Substitutions in a minibinder against an Oceanospirillaceae dehydrogenase

The target was a dehydrogenase from Oceanospirillaceae, with this sequence: MTDFYTYHLNLMKLAYNNLIKQPPFNDPAISADDAEFLEQFEALTKGFEKNETWAYEEGQLILSRLVRAYPHLVHLVARDLFWLFGGDCLHHMADEELERFAELDEARAEAERKGEPFDYLSERTRRFN

The starting design was a minibinder of 74 residues: MEELERLASKIEAPKNKADITRRELVRAIEKLDDDDEDTLESIISKSAILLFLLKRLEKLMDEYEEAKEEAEEE

Predicted structure:
């Protein structure tokens, strides 16, 4: 079973690992601005892992910076993270995809109110496939 | 009865996300500069998502009210 927290944390770790392999982040002469972005993304992942409140507030800003400054890398970040933090590319998503994320959130809320475990990975997989 | 509780539980998710989106929209408006087109596009994006969430919330609230009326008719 993979809960909501673990599911999204794994996606954040995957995104970070993919980003560090791409220009401009893989350049030994990386600029200060690019290095700062990586540091912010890594800090977000670690803050989210420790369940720190600031991580939820900063995630939107960091993803917005990705979309503006690194549009060629946006495909390396799962759309689930944009839904989670409210990323700026959401308004280009199909209504059907938005409905699937909304339904998933709603099902999780129902299970949590009943005190029932919610296997987030399984439910996400079923609804998107 | 169980249907009303089920629908009430479902309503909370888009309601909470809409509240978060609204707060983010206000922050974006407060940060908007004269020549900040990126922030303006962010405002447009957040507004579109807020509209989606409010329409979904309206649909769920209509379903809730229909279920409530059916339960009250005995």
């Amino acid at each position: 079973m993979t809960d909501f927290y673990t599911y999204h944390l794994n996606l954040m770790k995957l995104a970070y690992n993919n980003l560090i392999k791409q220009p401009p982040f893989n350049d030994p002469a990386i600029s200060a601005d690019d290095a700062e972005f990586l540091e912010q993304f890594e800090a977000l992942t670690k803050g989210f892992e420790k369940n720190e409140t600031w991580a939820y507030e900063e995630g939107q800003l960091i993803l917005s910076r990705l979309v503006r400054a690194y549009p060629h890398l946006v495909h390396l970040v799962a759309r689930d993270l944009f839904w989670l933090f409210g990323g700026d590319c959401l308004h280009h998503m199909a209504d059907e995809e938005l409905e699937r994320f909304a339904e998933l959130d709603e099902a999780r809320a129902e299970a949590e109110r009943k005190g029932e475990p919610f296997d987030y990975l399984s439910e996400r997989t079923r609804r998107f496939n | 009865m169980e249907e009303l509780e089920r629908l009430a539980s479902k309503i909370e998710a888009p309601k909470n996300k809409a509240d978060i989106t609204r707060r983010e929209l206000v922050r974006a408006i407060e940060k908007l500069d004269d020549d900040d087109e990126d922030t303006l596009e962010s405002i447009i994006s957040k507004s579109a998502i807020l509209l989606f969430l409010l329409k979904r919330l309206e649909k769920l609230m209509d379903e809730y009210e229909e279920a409530k009326e059916e339960a009250e008719e005995e």

Every structure here came from a model, and every effect on binding was predicted from those structures rather than measured.

1. Let's begin with S45A, in the binder's second helix. Ser45 lay against the target's Asp88 and His91, hydrogen bonding to His91 and to the backbone of Asp88. This substitution is worth a look, because it hardly moved predicted binding. Alanine kept both neighbours without either hydrogen bond, while binder Ile49 lost touch with target Leu98. Those bonds apparently contributed little, and the starting design remained the baseline.

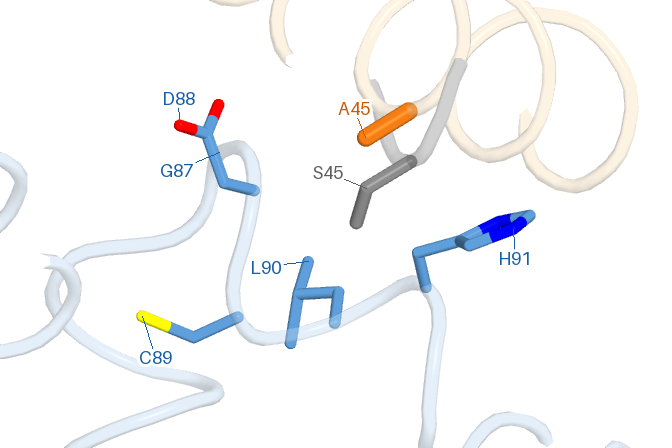
S45A beside target Asp88 and His91, with the old side chain in gray, the new one in orange and target residues in blue. These views use one predicted model apiece and draw its polar contacts as dashes; the text counts only contacts that most of the models share.

2. Next came S9D, K17S and D38Y together. On the binder's first helix, Ser9 hydrogen bonded to target Arg113, and Lys17 to the backbone of target Trp83; on the second, Asp38 touched target Arg68. With these in place, the modelled target was engaged far worse than by the baseline. No reliable binding arrangement emerged, and this variant alone could not show which substitution was responsible.

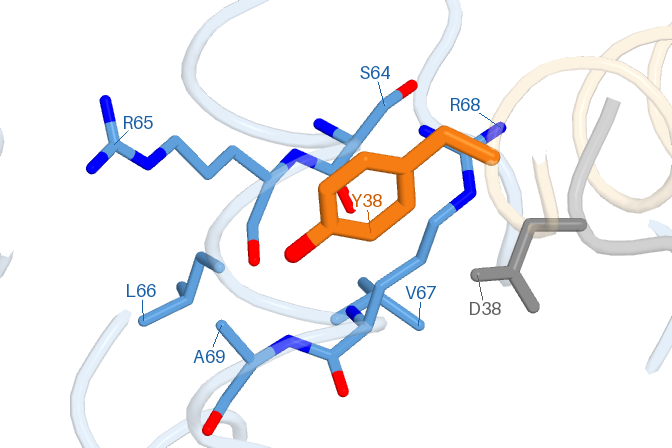
D38Y near target Arg65 and Arg68, with the variant laid onto the earlier design's pose.

3. This variant combined S9A, P14V and F52W. Binder Ser9 met target Arg113, Pro14 touched target Glu106, and Phe52, on the second helix, sat among the target's Trp83, Leu98, Glu99 and Ala102. The substitutions left predicted affinity about the same and were not kept. Ala9 touched target Ala109, Glu110 and Arg113, Val14 still met Glu106, and Trp52 lost Trp83. Binder Glu12 and Arg27 gained salt bridges to target Arg113 and Glu57, respectively, so gains and losses may have cancelled.

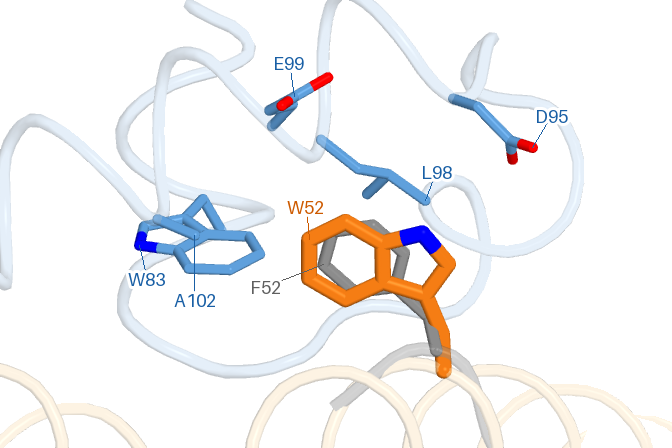
F52W among target Trp83, Leu98, Glu99 and Ala102.

4. Now take S9E alone, which replaced the serine bonded to target Arg113. It deserves a look because it severely impaired predicted binding. The model found no convincing placement for the binder. You might have expected glutamate to pair with that arginine, but target Glu110 was also close, and repulsion or crowding plausibly outweighed any attraction.

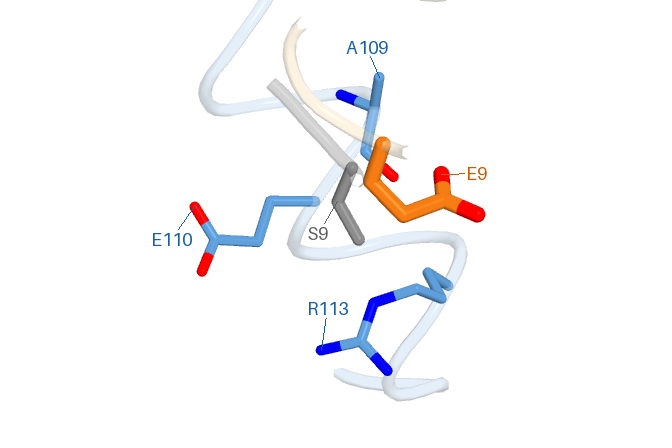
S9E beside target Ala109, Glu110 and Arg113.

5. S9D then returned with E24M and F52Y. Binder Ser9 contacted target Arg113, Glu24 on the first helix touched target Gln60, and Phe52 occupied the patch around target Leu98. With this trio in place, predicted engagement was far poorer than the baseline's. There was no dependable complex to inspect. An acid at position 9 was a reasonable suspect after S9E, though the other substitutions could not be cleared.

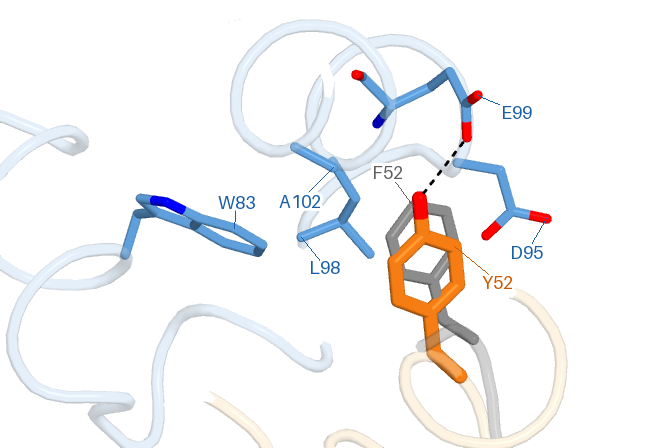
F52Y among target Trp83, Leu98, Glu99 and Ala102.

6. K17V replaced the binder lysine that rested against target Trp83 and hydrogen bonded to its backbone. The substitution badly compromised predicted affinity, leaving the binder's placement uncertain. Valine is short and branched, with no side-chain hydrogen bond donor, so it probably could supply neither the reach nor the bond of lysine.

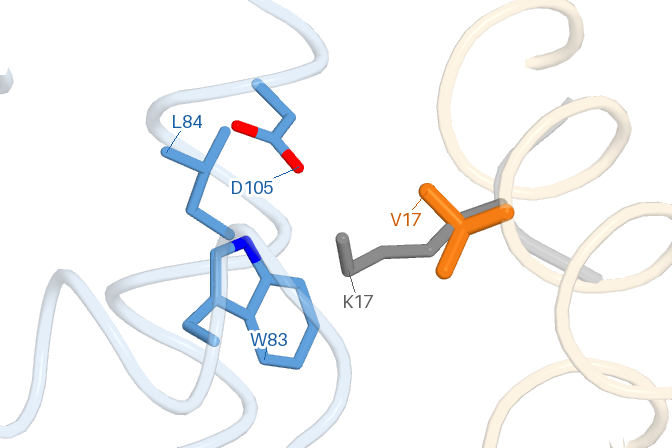
K17V near target Trp83, Leu84 and Asp105, with the variant superimposed on the earlier design's pose.

7. Here S9A was paired with E73A. Binder Ser9 hydrogen bonded to target Arg113, whereas Glu73, near the end of the second helix, had no lasting contact with the target. The pair merits attention because it improved predicted binding, and it became the baseline. Ala9 lay against Arg113 without the hydrogen bond, and Ala73 stayed out of the interface. A small, helix-favoring residue at position 9 may have helped, as may less negative charge against an acidic target; the two effects were not separated.

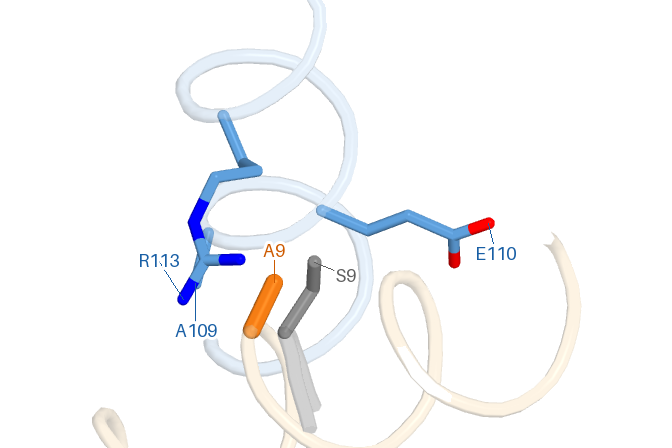
S9A beside target Ala109, Glu110 and Arg113.

8. The next variant carried E5D, E24K and I49V. Binder Glu5 only grazed target Arg113, Glu24 now hydrogen bonded to target Gln60, and Ile49, on the second helix, touched target Leu90. With these substitutions, the target was predicted to be engaged much less well. No trustworthy arrangement was found. Disturbing the Gln60 bond or shortening a hydrophobic contact could each have contributed.

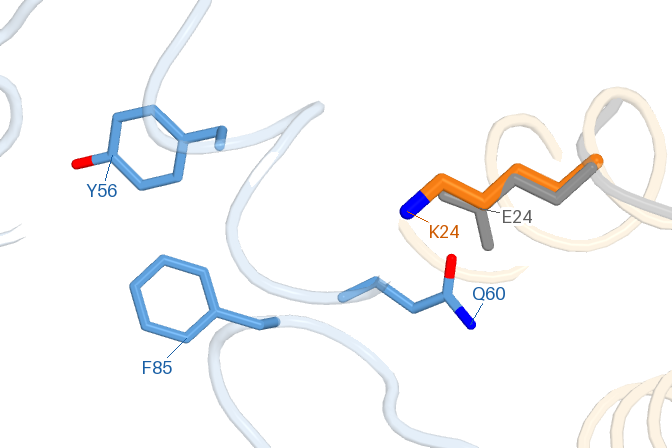
E24K near target Tyr56, Gln60 and Phe85.

9. Consider P14R, D38R and I49W. Binder Pro14 rested on target Glu106, Asp38 formed a salt bridge with target Arg68, and Ile49 met target Leu90. Together the substitutions sharply reduced computed affinity, and the complex could not be modelled with confidence. Arg38 would have faced another positive charge, and tryptophan may have been too bulky for the isoleucine's place, but neither was tested alone.

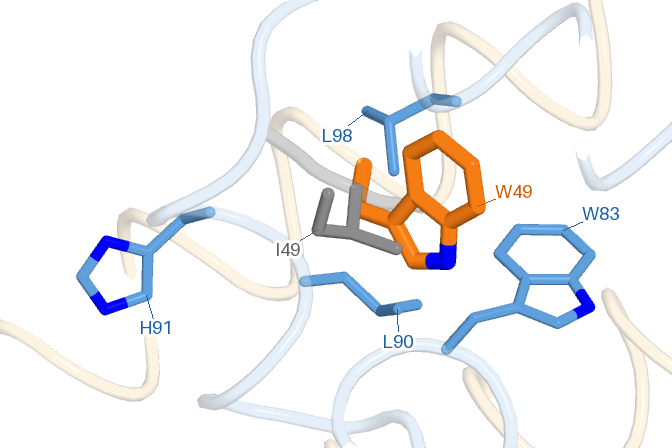
I49W among target Trp83, Leu90, His91 and Leu98.

10. K17V was tried again, now on the baseline carrying Ala9 and Ala73, where binder Lys17 still bonded to the backbone of target Trp83. The repeat is worth examining, because it again greatly impaired predicted binding. Once more the binder had no clear placement, suggesting that the two alanines could not make up for the lysine's contact.

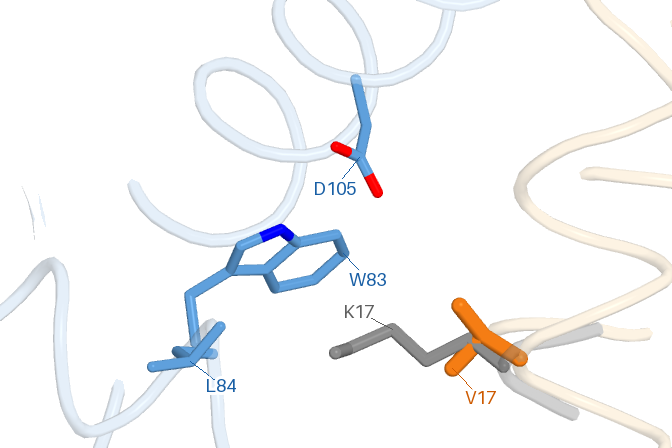
K17V beside target Trp83, Leu84 and Asp105.

11. E24Q exchanged an acid for its amide, where binder Glu24 touched and hydrogen bonded to target Gln60. With E24Q in place, the modelled target was engaged better than by the baseline, and the substitution was carried forward. Gln24 stayed against Gln60 and hydrogen bonded to the backbone of target Phe85. Elsewhere, binder Arg56 settled against target Glu106, and Ser45 lost its bond to target His91. Unlike glutamate, glutamine can donate a hydrogen bond to a backbone carbonyl, which likely explains the gain.

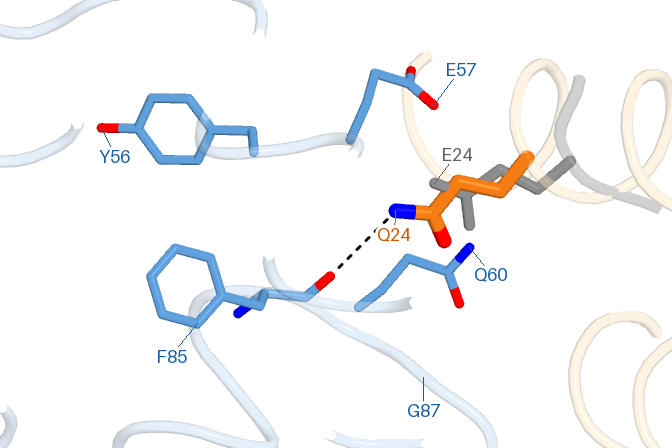
E24Q near target Gln60, Phe85 and Gly87.

12. Then came E5D, R56H and L60E. Binder Glu5 had no consistent partner. On the second helix, Arg56 touched target Ala102 and formed salt bridges with target Glu103 and Glu106, while Leu60 leaned on that same Glu106. The combination heavily compromised expected affinity and gave no reliable complex. Histidine is shorter than arginine and mostly uncharged, and Glu60 would have brought an acid to an acidic surface, so a charge mismatch seemed likely.

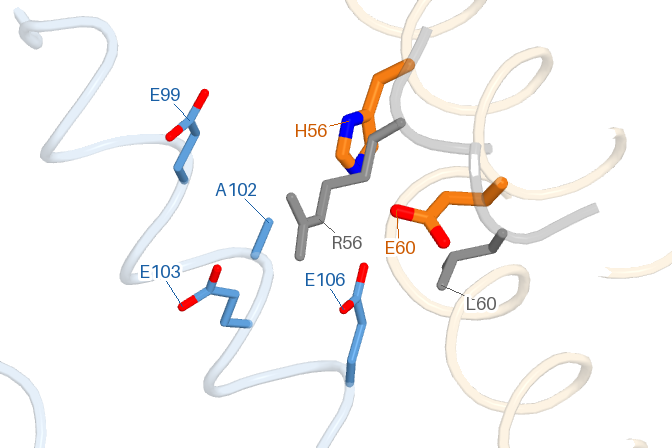
R56H and L60E near target Ala102, Glu103 and Glu106.

13. S45Y put an aromatic ring where binder Ser45 touched target Asp88 and His91. It is worth a pause, because it weakened predicted binding, and the baseline stood. Tyr45 touched the same target residues as serine had, so the contacts did not explain the loss.

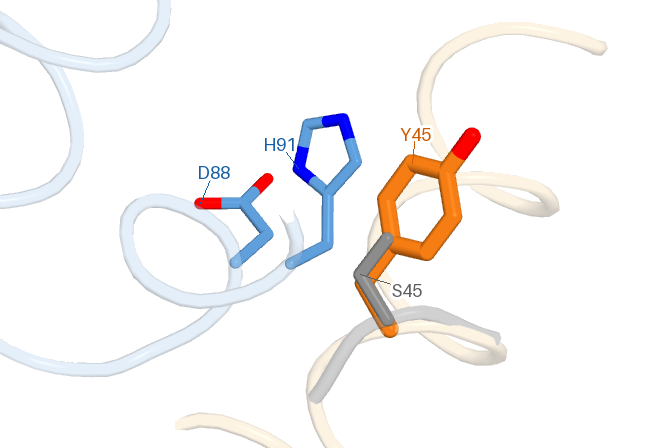
S45Y beside target Asp88 and His91.

14. S45Y appeared again, with K10R and K46I. Binder Ser45 lay against target Asp88 and His91, Lys10 on the first helix touched target Glu106, and Lys46 on the second formed a salt bridge with Asp88. With all three in place, predicted engagement improved, and this variant became the baseline. Arg10 formed salt bridges with target Glu103 and Glu110 and touched Glu106 and Ala107, while binder Arg56 gave up its bridge to Glu103. Tyr45 kept the serine's neighbours, Ile46 fitted against target Gly87 and Asp88, and binder Gln24 gained a bond to the Gly87 backbone. Since S45Y alone had hurt, the benefit probably depended on arginine's broader reach across the acids, isoleucine's packing, or both.

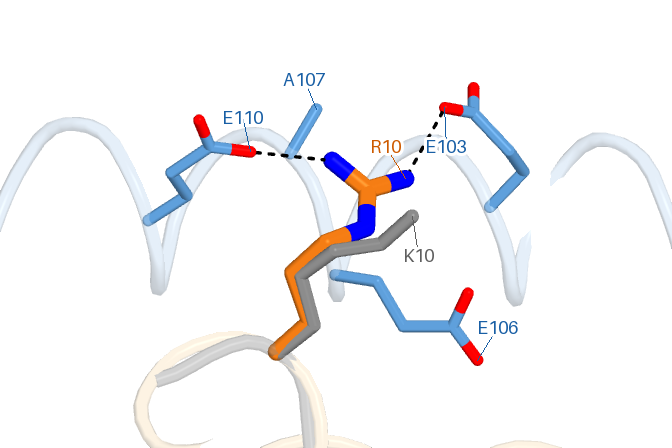
K10R among target Glu103, Glu106, Ala107 and Glu110.

15. N16R came with F52W. Binder Asn16, on the first helix, made no regular contact, and Phe52 sat against target Leu98, Glu99 and Ala102. The pair spared predicted affinity without raising it, and was not retained. Trp52 kept the same partners, while Arg16 approached the like charge of target Arg108. That repulsion may have offset new salt bridges from binder Arg10, Arg27 and Asp38 to target Glu106, Glu58 and Arg68, respectively.

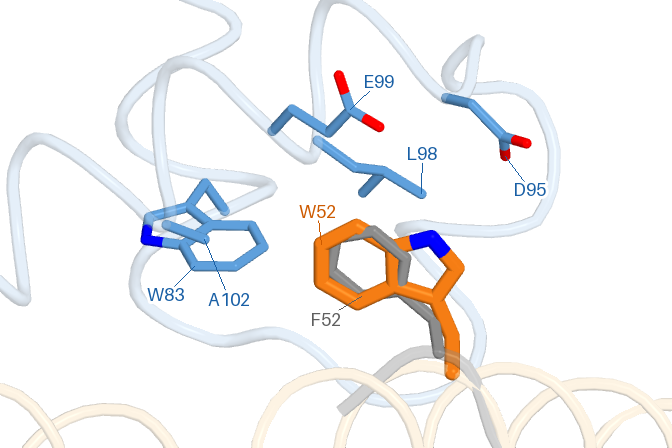
F52W beside target Trp83, Leu98, Glu99 and Ala102.

16. Now consider A9E, R27S and L60V. Binder Ala9 lay against target Glu110 and Arg113, Arg27 on the first helix formed a salt bridge with target Glu57, and Leu60 touched target Glu106. This set repays a look, because it drastically impaired modelled binding. No credible placement emerged. Glutamate at position 9 had been damaging by itself, and losing the Arg27 bridge or trimming Leu60 may have added to the harm.

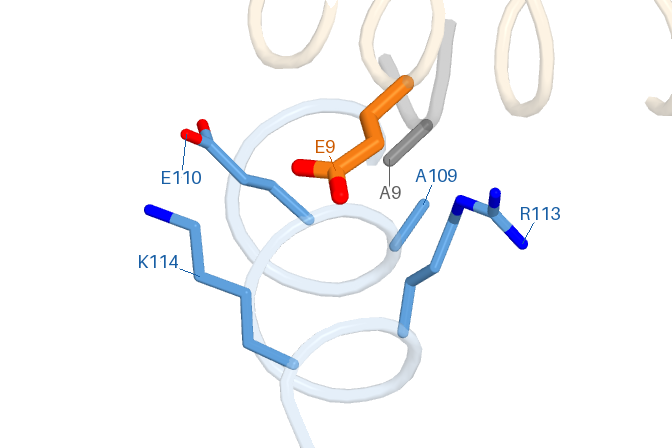
A9E near target Ala109, Glu110, Arg113 and Lys114.

17. L60Y changed only the binder leucine resting on target Glu106. With tyrosine there, the target was predicted to be engaged worse than by the baseline. Tyr60 kept the contact and even added a hydrogen bond, but binder Arg10 lost its packing against Glu106 and its salt bridges to target Glu103 and Glu110. The larger ring may have displaced that arginine, at a cost the new bond could not repay.

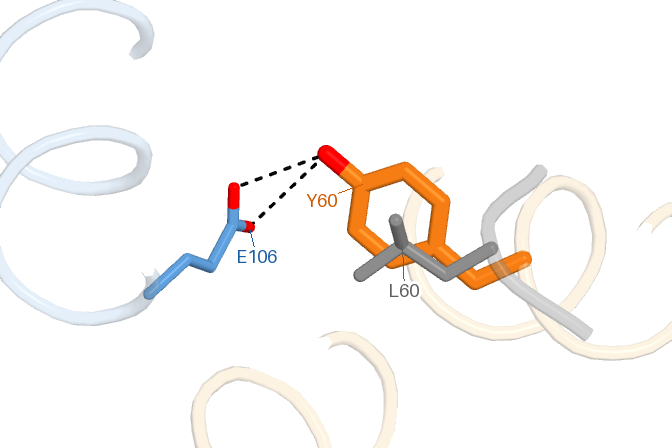
L60Y beside target Glu106.

18. Another variant combined A9E, K17Y and I46N. Binder Ala9 touched target Glu110 and Arg113, Lys17 bonded to the backbone of target Trp83, and Ile46 covered target Gly87 and Asp88. These substitutions deeply compromised predicted affinity, and no well-defined complex remained. That fitted the earlier sensitivity of positions 9 and 17, so little could be inferred about the asparagine.

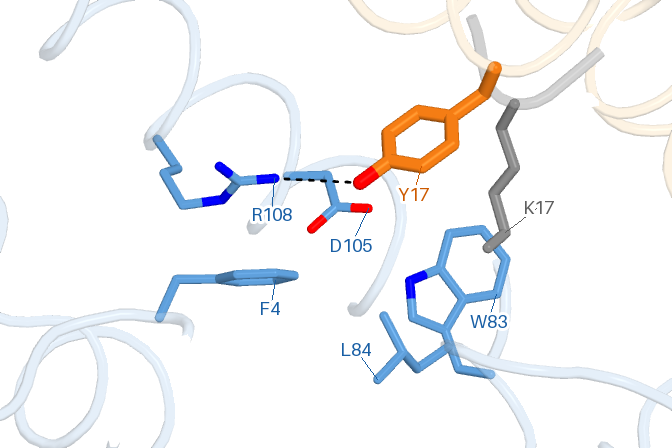
K17Y near target Trp83, Leu84, Asp105 and Arg108.

19. A28H enlarged a residue on the binder's first helix that had no persistent target contact. It is worth noting because it left predicted binding essentially unmoved, and the baseline stayed. His28 only brushed target Gln60 and Leu61, probably too lightly to matter. Binder Asp38 and Glu41 gained salt bridges to target Arg68, with no evident benefit.

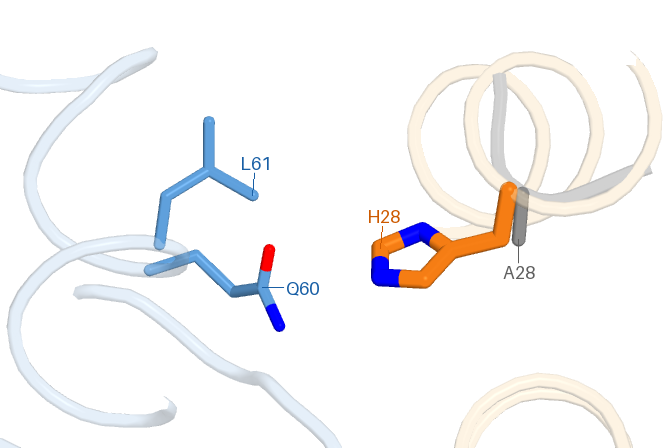
A28H beside target Gln60 and Leu61.

The best design overall was therefore variant 14, which carried S9A, K10R, E24Q, S45Y, K46I and E73A. It had a confidently modelled interface and was predicted to bind far better than the starting design.

Its sequence was: MEELERLAARIEAPKNKADITRRQLVRAIEKLDDDDEDTLESIIYISAILLFLLKRLEKLMDEYEEAKEEAEAE

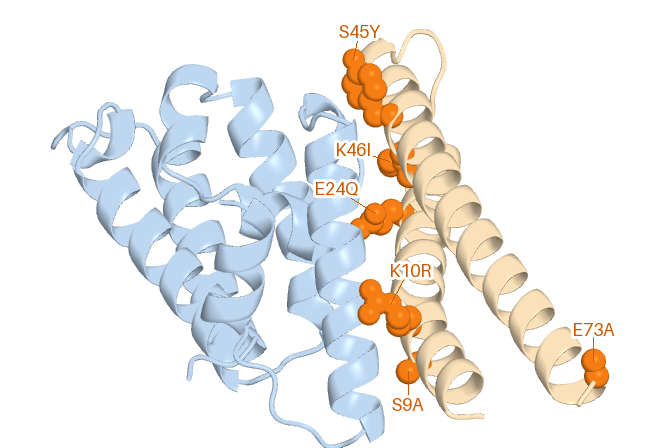
The whole final complex, with the target in pale blue, the binder in pale orange and side chains that differ from the start as orange spheres.

So what does this target want from a binder? Along its acidic stretch of Glu103, Glu106 and Glu110, the predictions favored a design with arginines at binder positions 10 and 56, beside a small, uncharged residue at 9 and leucine at 60. They also favored hydrogen bond donors that reached the target's backbone: lysine at 17 for Trp83, and glutamine at 24 for Phe85 and Gly87. Single substitutions supported the choices at 9, 17, 24 and 60, whereas the case for the arginines rested on contacts and combined changes.

The favored design also laid hydrophobic side chains from its second helix across the target, with Ile46 on target Gly87 and Asp88, Ile49 on target Leu90 and Leu98, and Phe52 on target Leu98, Glu99 and Ala102. Binder Arg27 added a salt bridge to target Glu57. Tryptophan at 52 appeared tolerated without clear advantage, and tyrosine at 45 was carried forward only in company, having lowered predicted binding alone.

Above all, the predictions argued against an acid at binder position 9 and against giving up Lys17. They also suggested judging any new hydrogen bond by what it disturbs, since tyrosine at 60 gained one while the binder's Arg10 lost its salt bridges.